# Changing a minibinder against a DUF4878 domain-containing protein

The target is a DUF4878 domain-containing protein from Chitinophagaceae.

Target sequence: MRTLFIVLLMSTIIATGCNSSPKDPQSDPKALAEAIFAAAKSGNYSTLPALIAADADGDSKMIAQAASDQNIQTEFKKHFEKGKVSGEPVVNGDAASVNILFGPDGTKEETFEMVKKDGKWYLHSF

Starting binder sequence: DEEDEEEARRLADEIFRRYRDLRRGPGRLRFMVIVLLEILRRLVRENGIDISEEEIIRIVIERIENN

The predicted pose of the binder on its target:
């Protein structure tokens, strides 16, 4: 009974501060990287094509193909499900670099290069 | 074995044809190489093709460089 009232009160406060529930993975470079890893963990591959720049490199376009190709889907999950952001993004205008760890054991170093278009971040290369 | 090598090359050509649009554009293609290598390894194993890991890698690299 008291727990329910506390939850309702916190829900009201949190609802007015909608910032605590980010809903756009393309709002910043770190959120974008984490959304890519989350897709691998959860199996929600259909979200990936919208995260990839139209002029992206082949590696990044291959991530988008996980939405429709089981061979790519298998390899994407294997290589990104243990992925994490390493350090803080470097942002310069409409370009960003996000260092990551990925691979089957989560230890391969790489850098996501991202571009901002029409107020949204996209994976461009890595 | 030359026949096994030729069969592996035919499988690689099918894989690369399927993904040819991904090979265009800038970038290093490092993840693409990993993915295509894993796909070819799986198909080689599933088809009982007797070739070395080194040969599988060579076939994939040649396809990346030539197309």
């Amino acid at each position: 009974m008291r727990t329910l009232f506390i939850v309702l009160l916190m829900s009201t406060i949190i609802a007015t501060g909608c910032n605590s529930s980010p809903k756009d993975p393309q709002s910043d470079p770190k959120a974008l990287a984490e959304a890519i890893f989350a897709a691998a963990k959860s199996g929600n591959y259909s979200t990936l094509p919208a995260l990839i720049a139209a002029d992206a490199d082949g590696d990044s376009k291959m991530i988008a193909q996980a939405a429709s190709d089981q061979n790519i889907q298998t390899e994407f999950k294997k290589h990104f499900e243990k992925g994490k952001v390493s350090g803080e993004p470097v942002v310069n205008g409409d370009a960003a670099s996000v260092n990551i760890l990925f691979g089957p054991d989560g230890t391969k170093e790489e850098t996501f290069e991202m571009v901002k278009k029409d107020g949204k971040w996209y994976l461009h290369s890595f | 074995d030359e026949e096994d090598e030729e069969e592996a090359r035919r499988l690689a050509d099918e894989i690369f044809r399927r993904y040819r649009d991904l090979r265009r554009g800038p970038g290093r293609l490092r993840f693409m190489v990993i993915v295509l290598l894993e796909i070819l390894r799986r198909l080689v194993r599933e088809n009982g093709i007797d070739i070395s890991e080194e040969e599988i890698i060579r076939i994939v690299i040649e396809r990346i460089e030539n197309n």

All structures and binding effects here come from computation, not measurement.

## D21E and L22E

Both changes fall in the binder's first helix. Asp21 makes no steady contact with the target, while Leu22 rests against target Lys61, Met62 and Gln65. Modelled in the complex, this mutant appears to be a weaker binder, so the starting design remains the baseline.

Glu21 stays clear of the target, and Glu22 keeps leucine's neighbours while adding a hydrogen bond to Gln65. Elsewhere, binder Leu29 loses its backbone hydrogen bond to target Asp59, and binder Arg42 its salt bridge to target Glu75. A charge beside nonpolar Met62 may be costly, though neither change is tested alone.

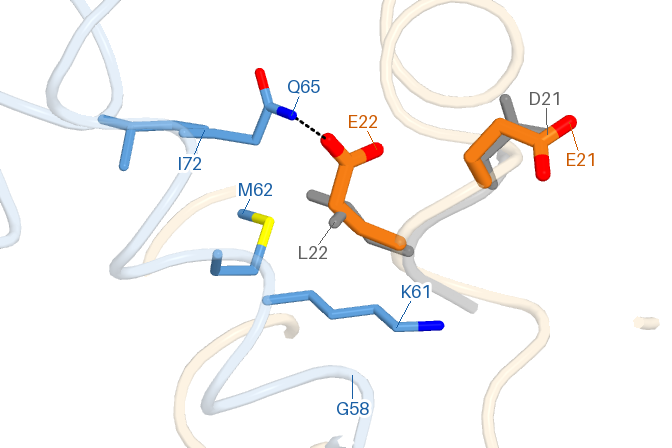
D21E and L22E with target Lys61, Met62 and Gln65; old side chains are gray, new ones orange and target residues blue. Only one of the repeated predictions is pictured each time, with dashes for its possible hydrogen bonds; the text counts only contacts that most of the models share.

## P26A

Pro26, in the loop between the binder's first two helices, only grazes target Asp57 and Gly58. The mutant is predicted to bind about as tightly as the baseline and is not kept.

Ala26 still brushes Gly58. Binder Phe31 and Val35 gain some packing while Arg42 loses its salt bridge, and the proline ring seems dispensable.

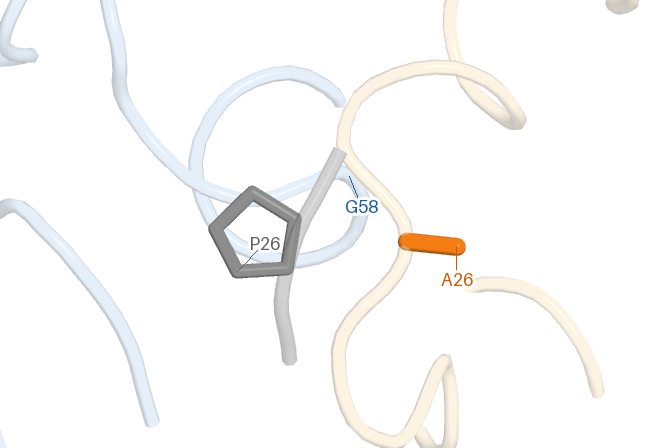
P26A beside target Gly58, with the old binder laid onto the new pose.

## M32D and E38H

In the binder's second helix, Met32 lies against target Met62 and hydrogen-bonds through its backbone to target Asp59. Binder Glu38 forms a salt bridge with target Lys78 but also touches the like-charged Glu75. Swap in M32D and E38H, and predicted binding ends up far weaker. Both are dropped.

The mutant cannot be placed reliably on the target, so its contacts are unknown. Burying aspartate near Met62 and the acidic Asp59 could be responsible, as could losing the salt bridge.

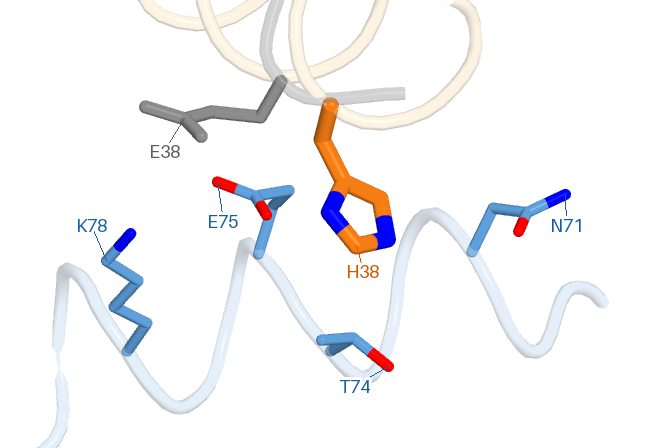
E38H with target Asn71, Thr74, Glu75 and Lys78.

## V35H

Val35, in the binder's second helix, nestles against target Met62 and Glu75. This mutant's computed grip is far looser than before, and valine stays.

No dependable bound arrangement emerges. Histidine is probably too large or too polar for a spot occupied by a small hydrophobic side chain.

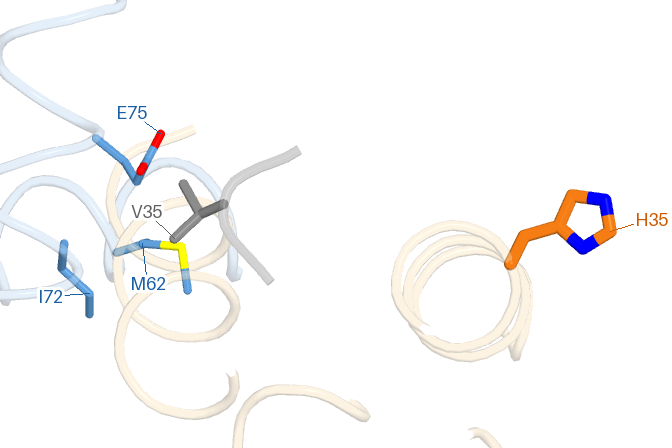
V35H laid onto the baseline pose, with target Met62, Ile72 and Glu75.

## L29V and E38H

Binder loop residue Leu29 covers target Gly58 and makes a backbone hydrogen bond to Asp59, while binder Glu38 pairs with target Lys78. When both changes are applied, binding is expected to weaken sharply, so the baseline stands.

The binder's position becomes uncertain. Valine branches close to the backbone and might distort the loop. E38H has now appeared in two large predicted losses, but never alone, so its share is unclear.

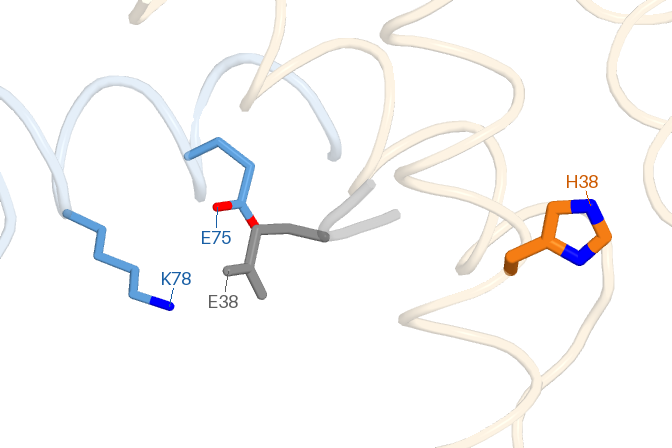
E38H laid onto the baseline pose, with target Glu75 and Lys78.

## R24H

Arg24 ends the binder's first helix and has no lasting contact with the target. Should the binder carry R24H, its predicted affinity holds roughly steady. The change is not adopted.

His24 just reaches target Gly58, presumably too lightly to matter.

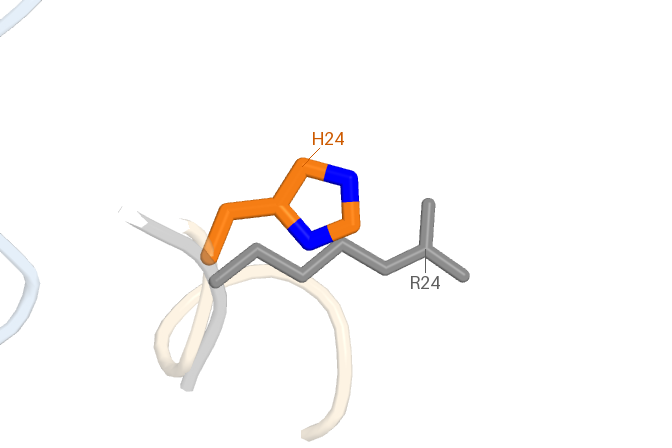
R24H, with no target residue close enough to be drawn.

## F31V and E38V

Phe31, early in the binder's second helix, sits among target Asp59, Met62, His79, Phe80 and Phe126, with its backbone hydrogen-bonded to Asp59. Binder Glu38 supplies the salt bridge to target Lys78. In the model, the double mutant looks like a much weaker binder and is set aside.

There is no trustworthy complex to inspect. Valine likely leaves the largely aromatic pocket underfilled, although removing the Glu38 charge may also contribute.

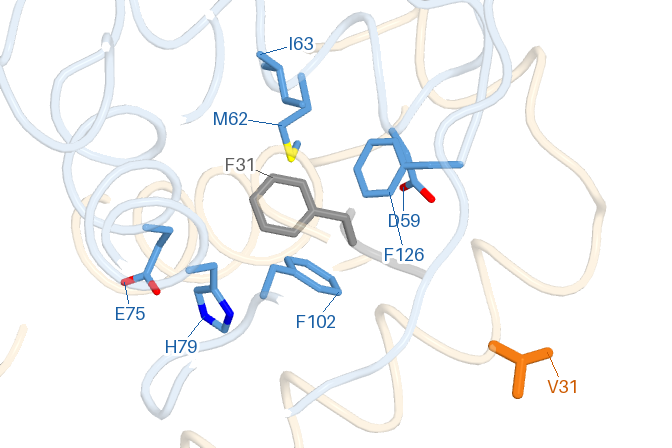
F31V laid onto the baseline pose, with target Asp59, Met62, His79, Phe102 and Phe126.

## M32V and V35I

Met32 and Val35 lie a turn apart on the binder's second helix, and both touch target Met62. This mutant is predicted to bind far more tightly than the baseline and replaces it.

Val32 keeps the backbone hydrogen bond to target Asp59 and now presses against that residue as well as Met62. Ile35 retains target Met62 and Glu75 and also reaches His79. A compact valine may fit more snugly than a flexible methionine, but this pair alone cannot show which change matters.

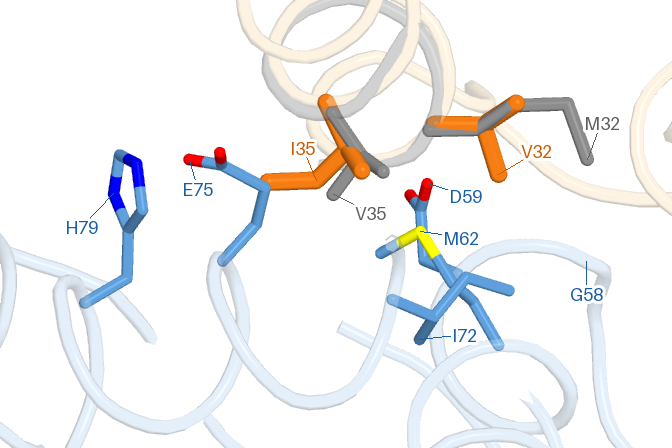
M32V and V35I with target Asp59, Met62, Glu75 and His79.

## G27Y and I35V

Gly27 in the binder's loop skims target Asp57, and binder Ile35 contacts target Met62, Glu75 and His79. With tyrosine and valine swapped in, computed binding ends up much weaker. The baseline is unchanged.

Tyr27 leans on Asp57, and Val35 falls short of His79. The binder's loop also loses the Pro26 backbone hydrogen bond and Leu29 packing with target Gly58, along with the Arg28 salt bridge to target Glu110. The loop may need a backbone shape that glycine adopts easily.

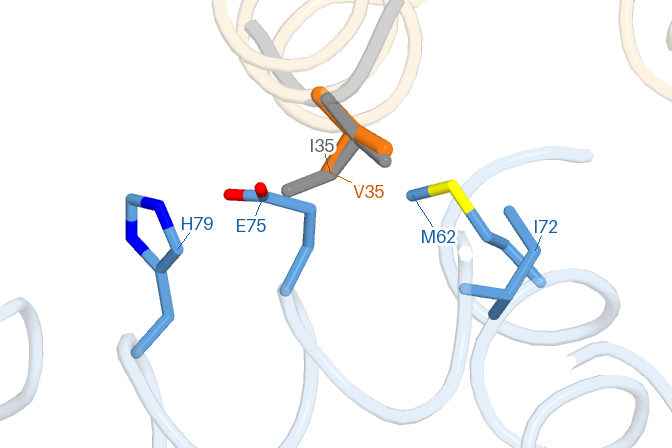
I35V with target Met62, Ile72, Glu75 and His79.

## R18V and L22P

On the binder's first helix, Arg18 forms a salt bridge with target Asp69, and Leu22 meets target Lys61, Met62 and Gln65. The mutant's predicted hold is far looser than before, and neither change survives.

No convincing binding mode is found. Proline lacks the backbone NH that a helix uses for hydrogen bonding and may bend this one, while valine cannot form the salt bridge.

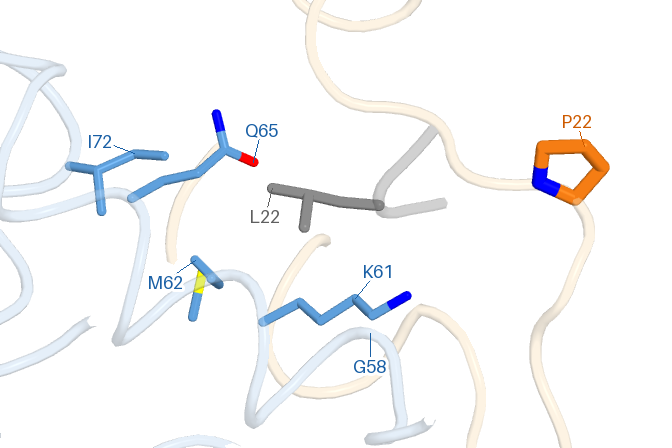
L22P laid onto the baseline pose, with target Lys61, Met62 and Gln65.

## L22Y

Here binder Leu22, against target Lys61, Met62 and Gln65, changes alone. When L22Y is applied, binding is expected to weaken greatly, so leucine remains.

Tyr22 keeps those neighbours and hydrogen-bonds to Gln65. However, binder Arg18 loses its salt bridge to target Asp69, and binder Phe31 and Ile35 part from target Met62 and His79, respectively. The bulky ring probably shifts the binder, costing more than a hydrogen bond repays.

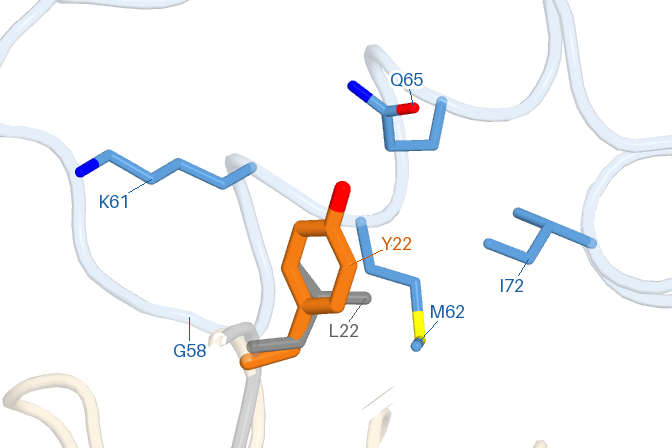
L22Y with target Lys61, Met62 and Gln65.

## R18H and L22F

This mutant replaces binder Arg18, the partner of target Asp69, and binder Leu22, beside target Met62. With both changes, predicted affinity falls steeply, and the baseline stays.

His18 hardly reaches Asp69. Phe22 keeps leucine's contacts, but binder Phe31 loses target Met62 and Phe102, and binder Pro26 its hydrogen bond to target Gly58. The resemblance to L22Y suggests crowding by the ring, perhaps compounded by the missing salt bridge.

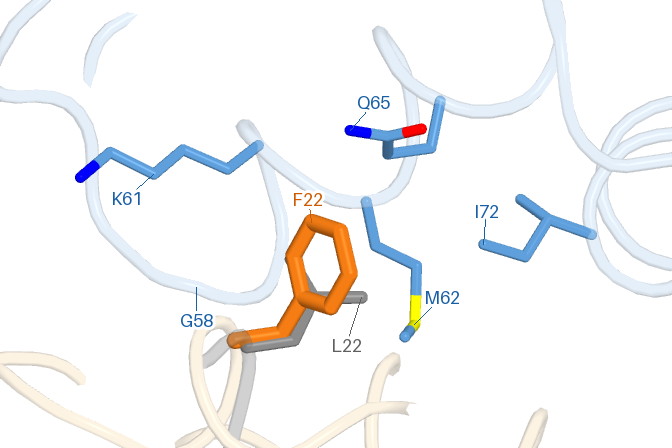
L22F with target Lys61, Met62 and Gln65.

## Y19W

Tyr19, in the binder's first helix, lies against target Asp69 and Ile72 and hydrogen-bonds to Asp69. Modelled with the target, the mutant seems a far weaker binder and is discarded.

Trp19 finds no steady contact. The binder's loop rearranges: Arg28 gains contacts with target Asp59 and Phe126, while Pro26 and Leu29 lose their backbone hydrogen bonds to the target. Tryptophan lacks the hydroxyl and may be too broad for tyrosine's place.

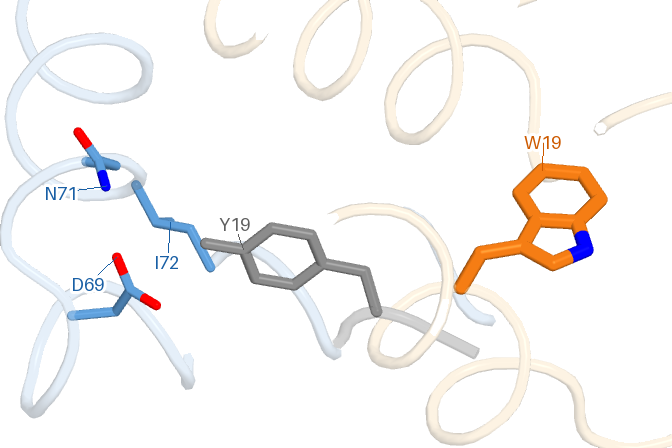
Y19W with target Asp69, Asn71 and Ile72.

## I35V

Binder Ile35, touching target Met62, Glu75 and His79, returns to valine with no other change. This mutant is predicted to bind more tightly than the baseline and takes its place.

Val35 gives up His79, and binder Phe31 loses target Phe102, so the contacts do not explain the gain. The comparison is still useful. The new baseline differs from the start only by M32V, which therefore earns the credit for the earlier large predicted gain. It also points to G27Y as the likely cause of the loss when paired with I35V.

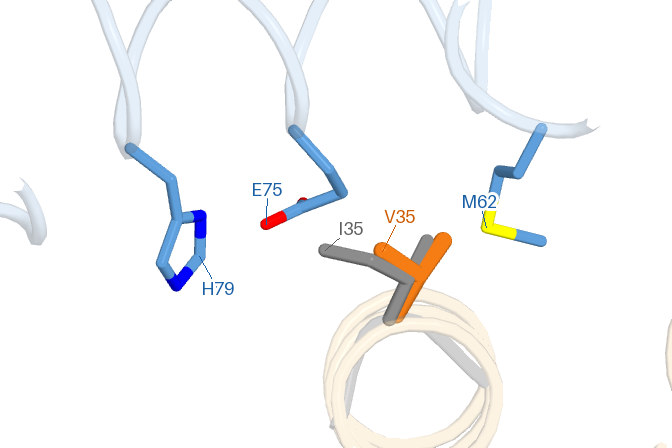
I35V with target Met62, Glu75 and His79.

## F31Y

Binder Phe31 fills the pocket lined by target Asp59, Met62, His79, Phe80 and Phe126. Swap in F31Y, and the design ends up a stronger predicted binder. The change joins M32V in the baseline.

Tyr31 has the same neighbours and the same backbone hydrogen bond to Asp59. Its hydroxyl may suit the pocket's polar members, but no new contact accounts for the improvement.

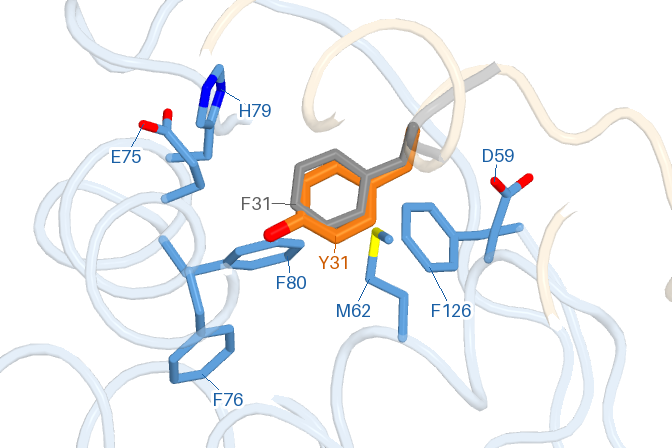
F31Y with target Asp59, Met62, His79, Phe80 and Phe126.

## G25A

Gly25 opens the binder's loop and makes no consistent target contact. The mutant's computed grip is about as tight as before, so glycine is retained.

Ala25 brushes target Gly58, while binder Pro26 eases away from target Asp57. There is apparently room for a methyl group, with little to gain from it.

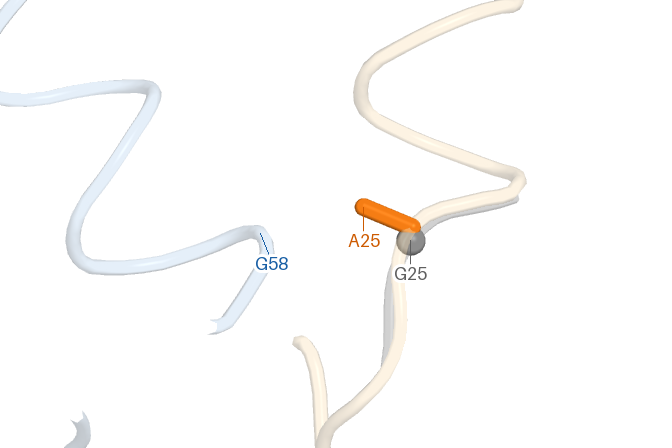
G25A beside target Gly58.

## L22E and R45E

Binder Leu22 contacts target Lys61, Met62 and Gln65, whereas Arg45, in the binder's second helix, has no steady partner on the target. Should the binder carry both glutamates, its affinity is predicted to fall. Neither is kept.

Glu22 touches Met62 and Gln65 but loses Lys61 despite their opposite charges, and Glu45 stays off the interface. Both mutants containing L22E pair it with a change outside the interface, which suggests, without proving, that leucine suits this site better.

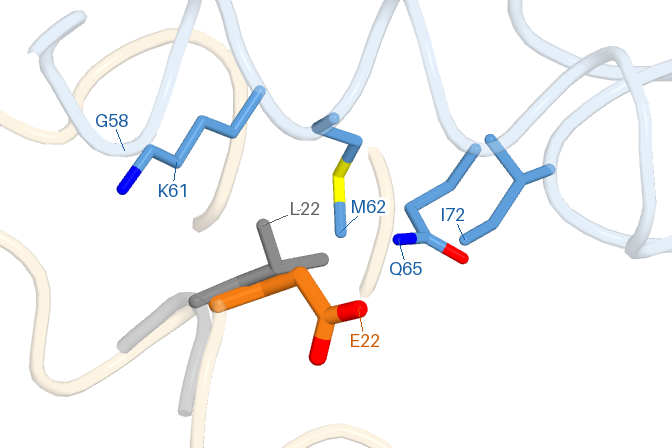
L22E with target Lys61, Met62 and Gln65.

## What this target wants from a binder

The best design carries M32V and F31Y. It has a confidently modelled interface and is predicted to bind far more tightly than the start.

Final sequence: DEEDEEEARRLADEIFRRYRDLRRGPGRLRYVVIVLLEILRRLVRENGIDISEEEIIRIVIERIENN

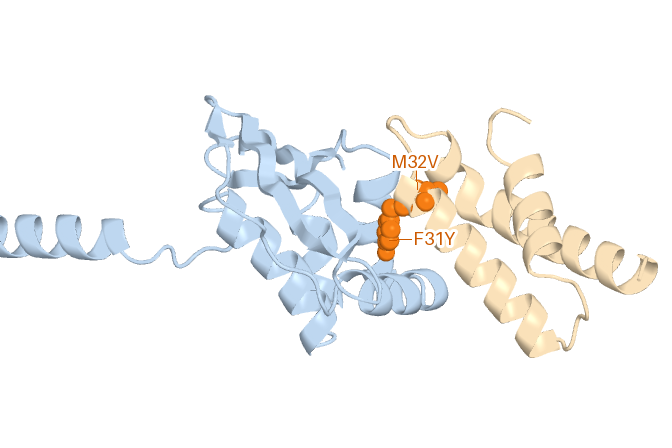
The final complex, with the target pale blue, the binder pale orange and the M32V and F31Y side chains as orange spheres.

The predictions favor a binder whose backbone at positions 29 to 32 hydrogen-bonds to target Asp59, with closely fitted side chains around target Met62. Binder position 31 calls for an aromatic ring, preferably tyrosine, against target His79, Phe80 and Phe126. Of the residues tried, compact valine does best at binder positions 32 and 35, and leucine at 22.

Around this core, the favored design keeps its polar contacts: binder Arg18 and Tyr19 with target Asp69, binder Arg28 and Arg30 with target Glu110, binder Glu38 with target Lys78, and binder Arg42 with target Asn71 and Glu75. Of these, only Tyr19 is tested alone, so the value of the others is less certain.

The predictions argue against tryptophan at binder position 19, histidine at 35 and tyrosine at 22. Paired changes also cast doubt on phenylalanine, glutamate or proline at 22, tyrosine at 27, valine at 29 or 31, and aspartate at 32. The changes tried at 24 to 26 make little difference. Overall, the predictions favor modest adjustments to side chains already in the core, and an added contact is no guarantee of a better fit.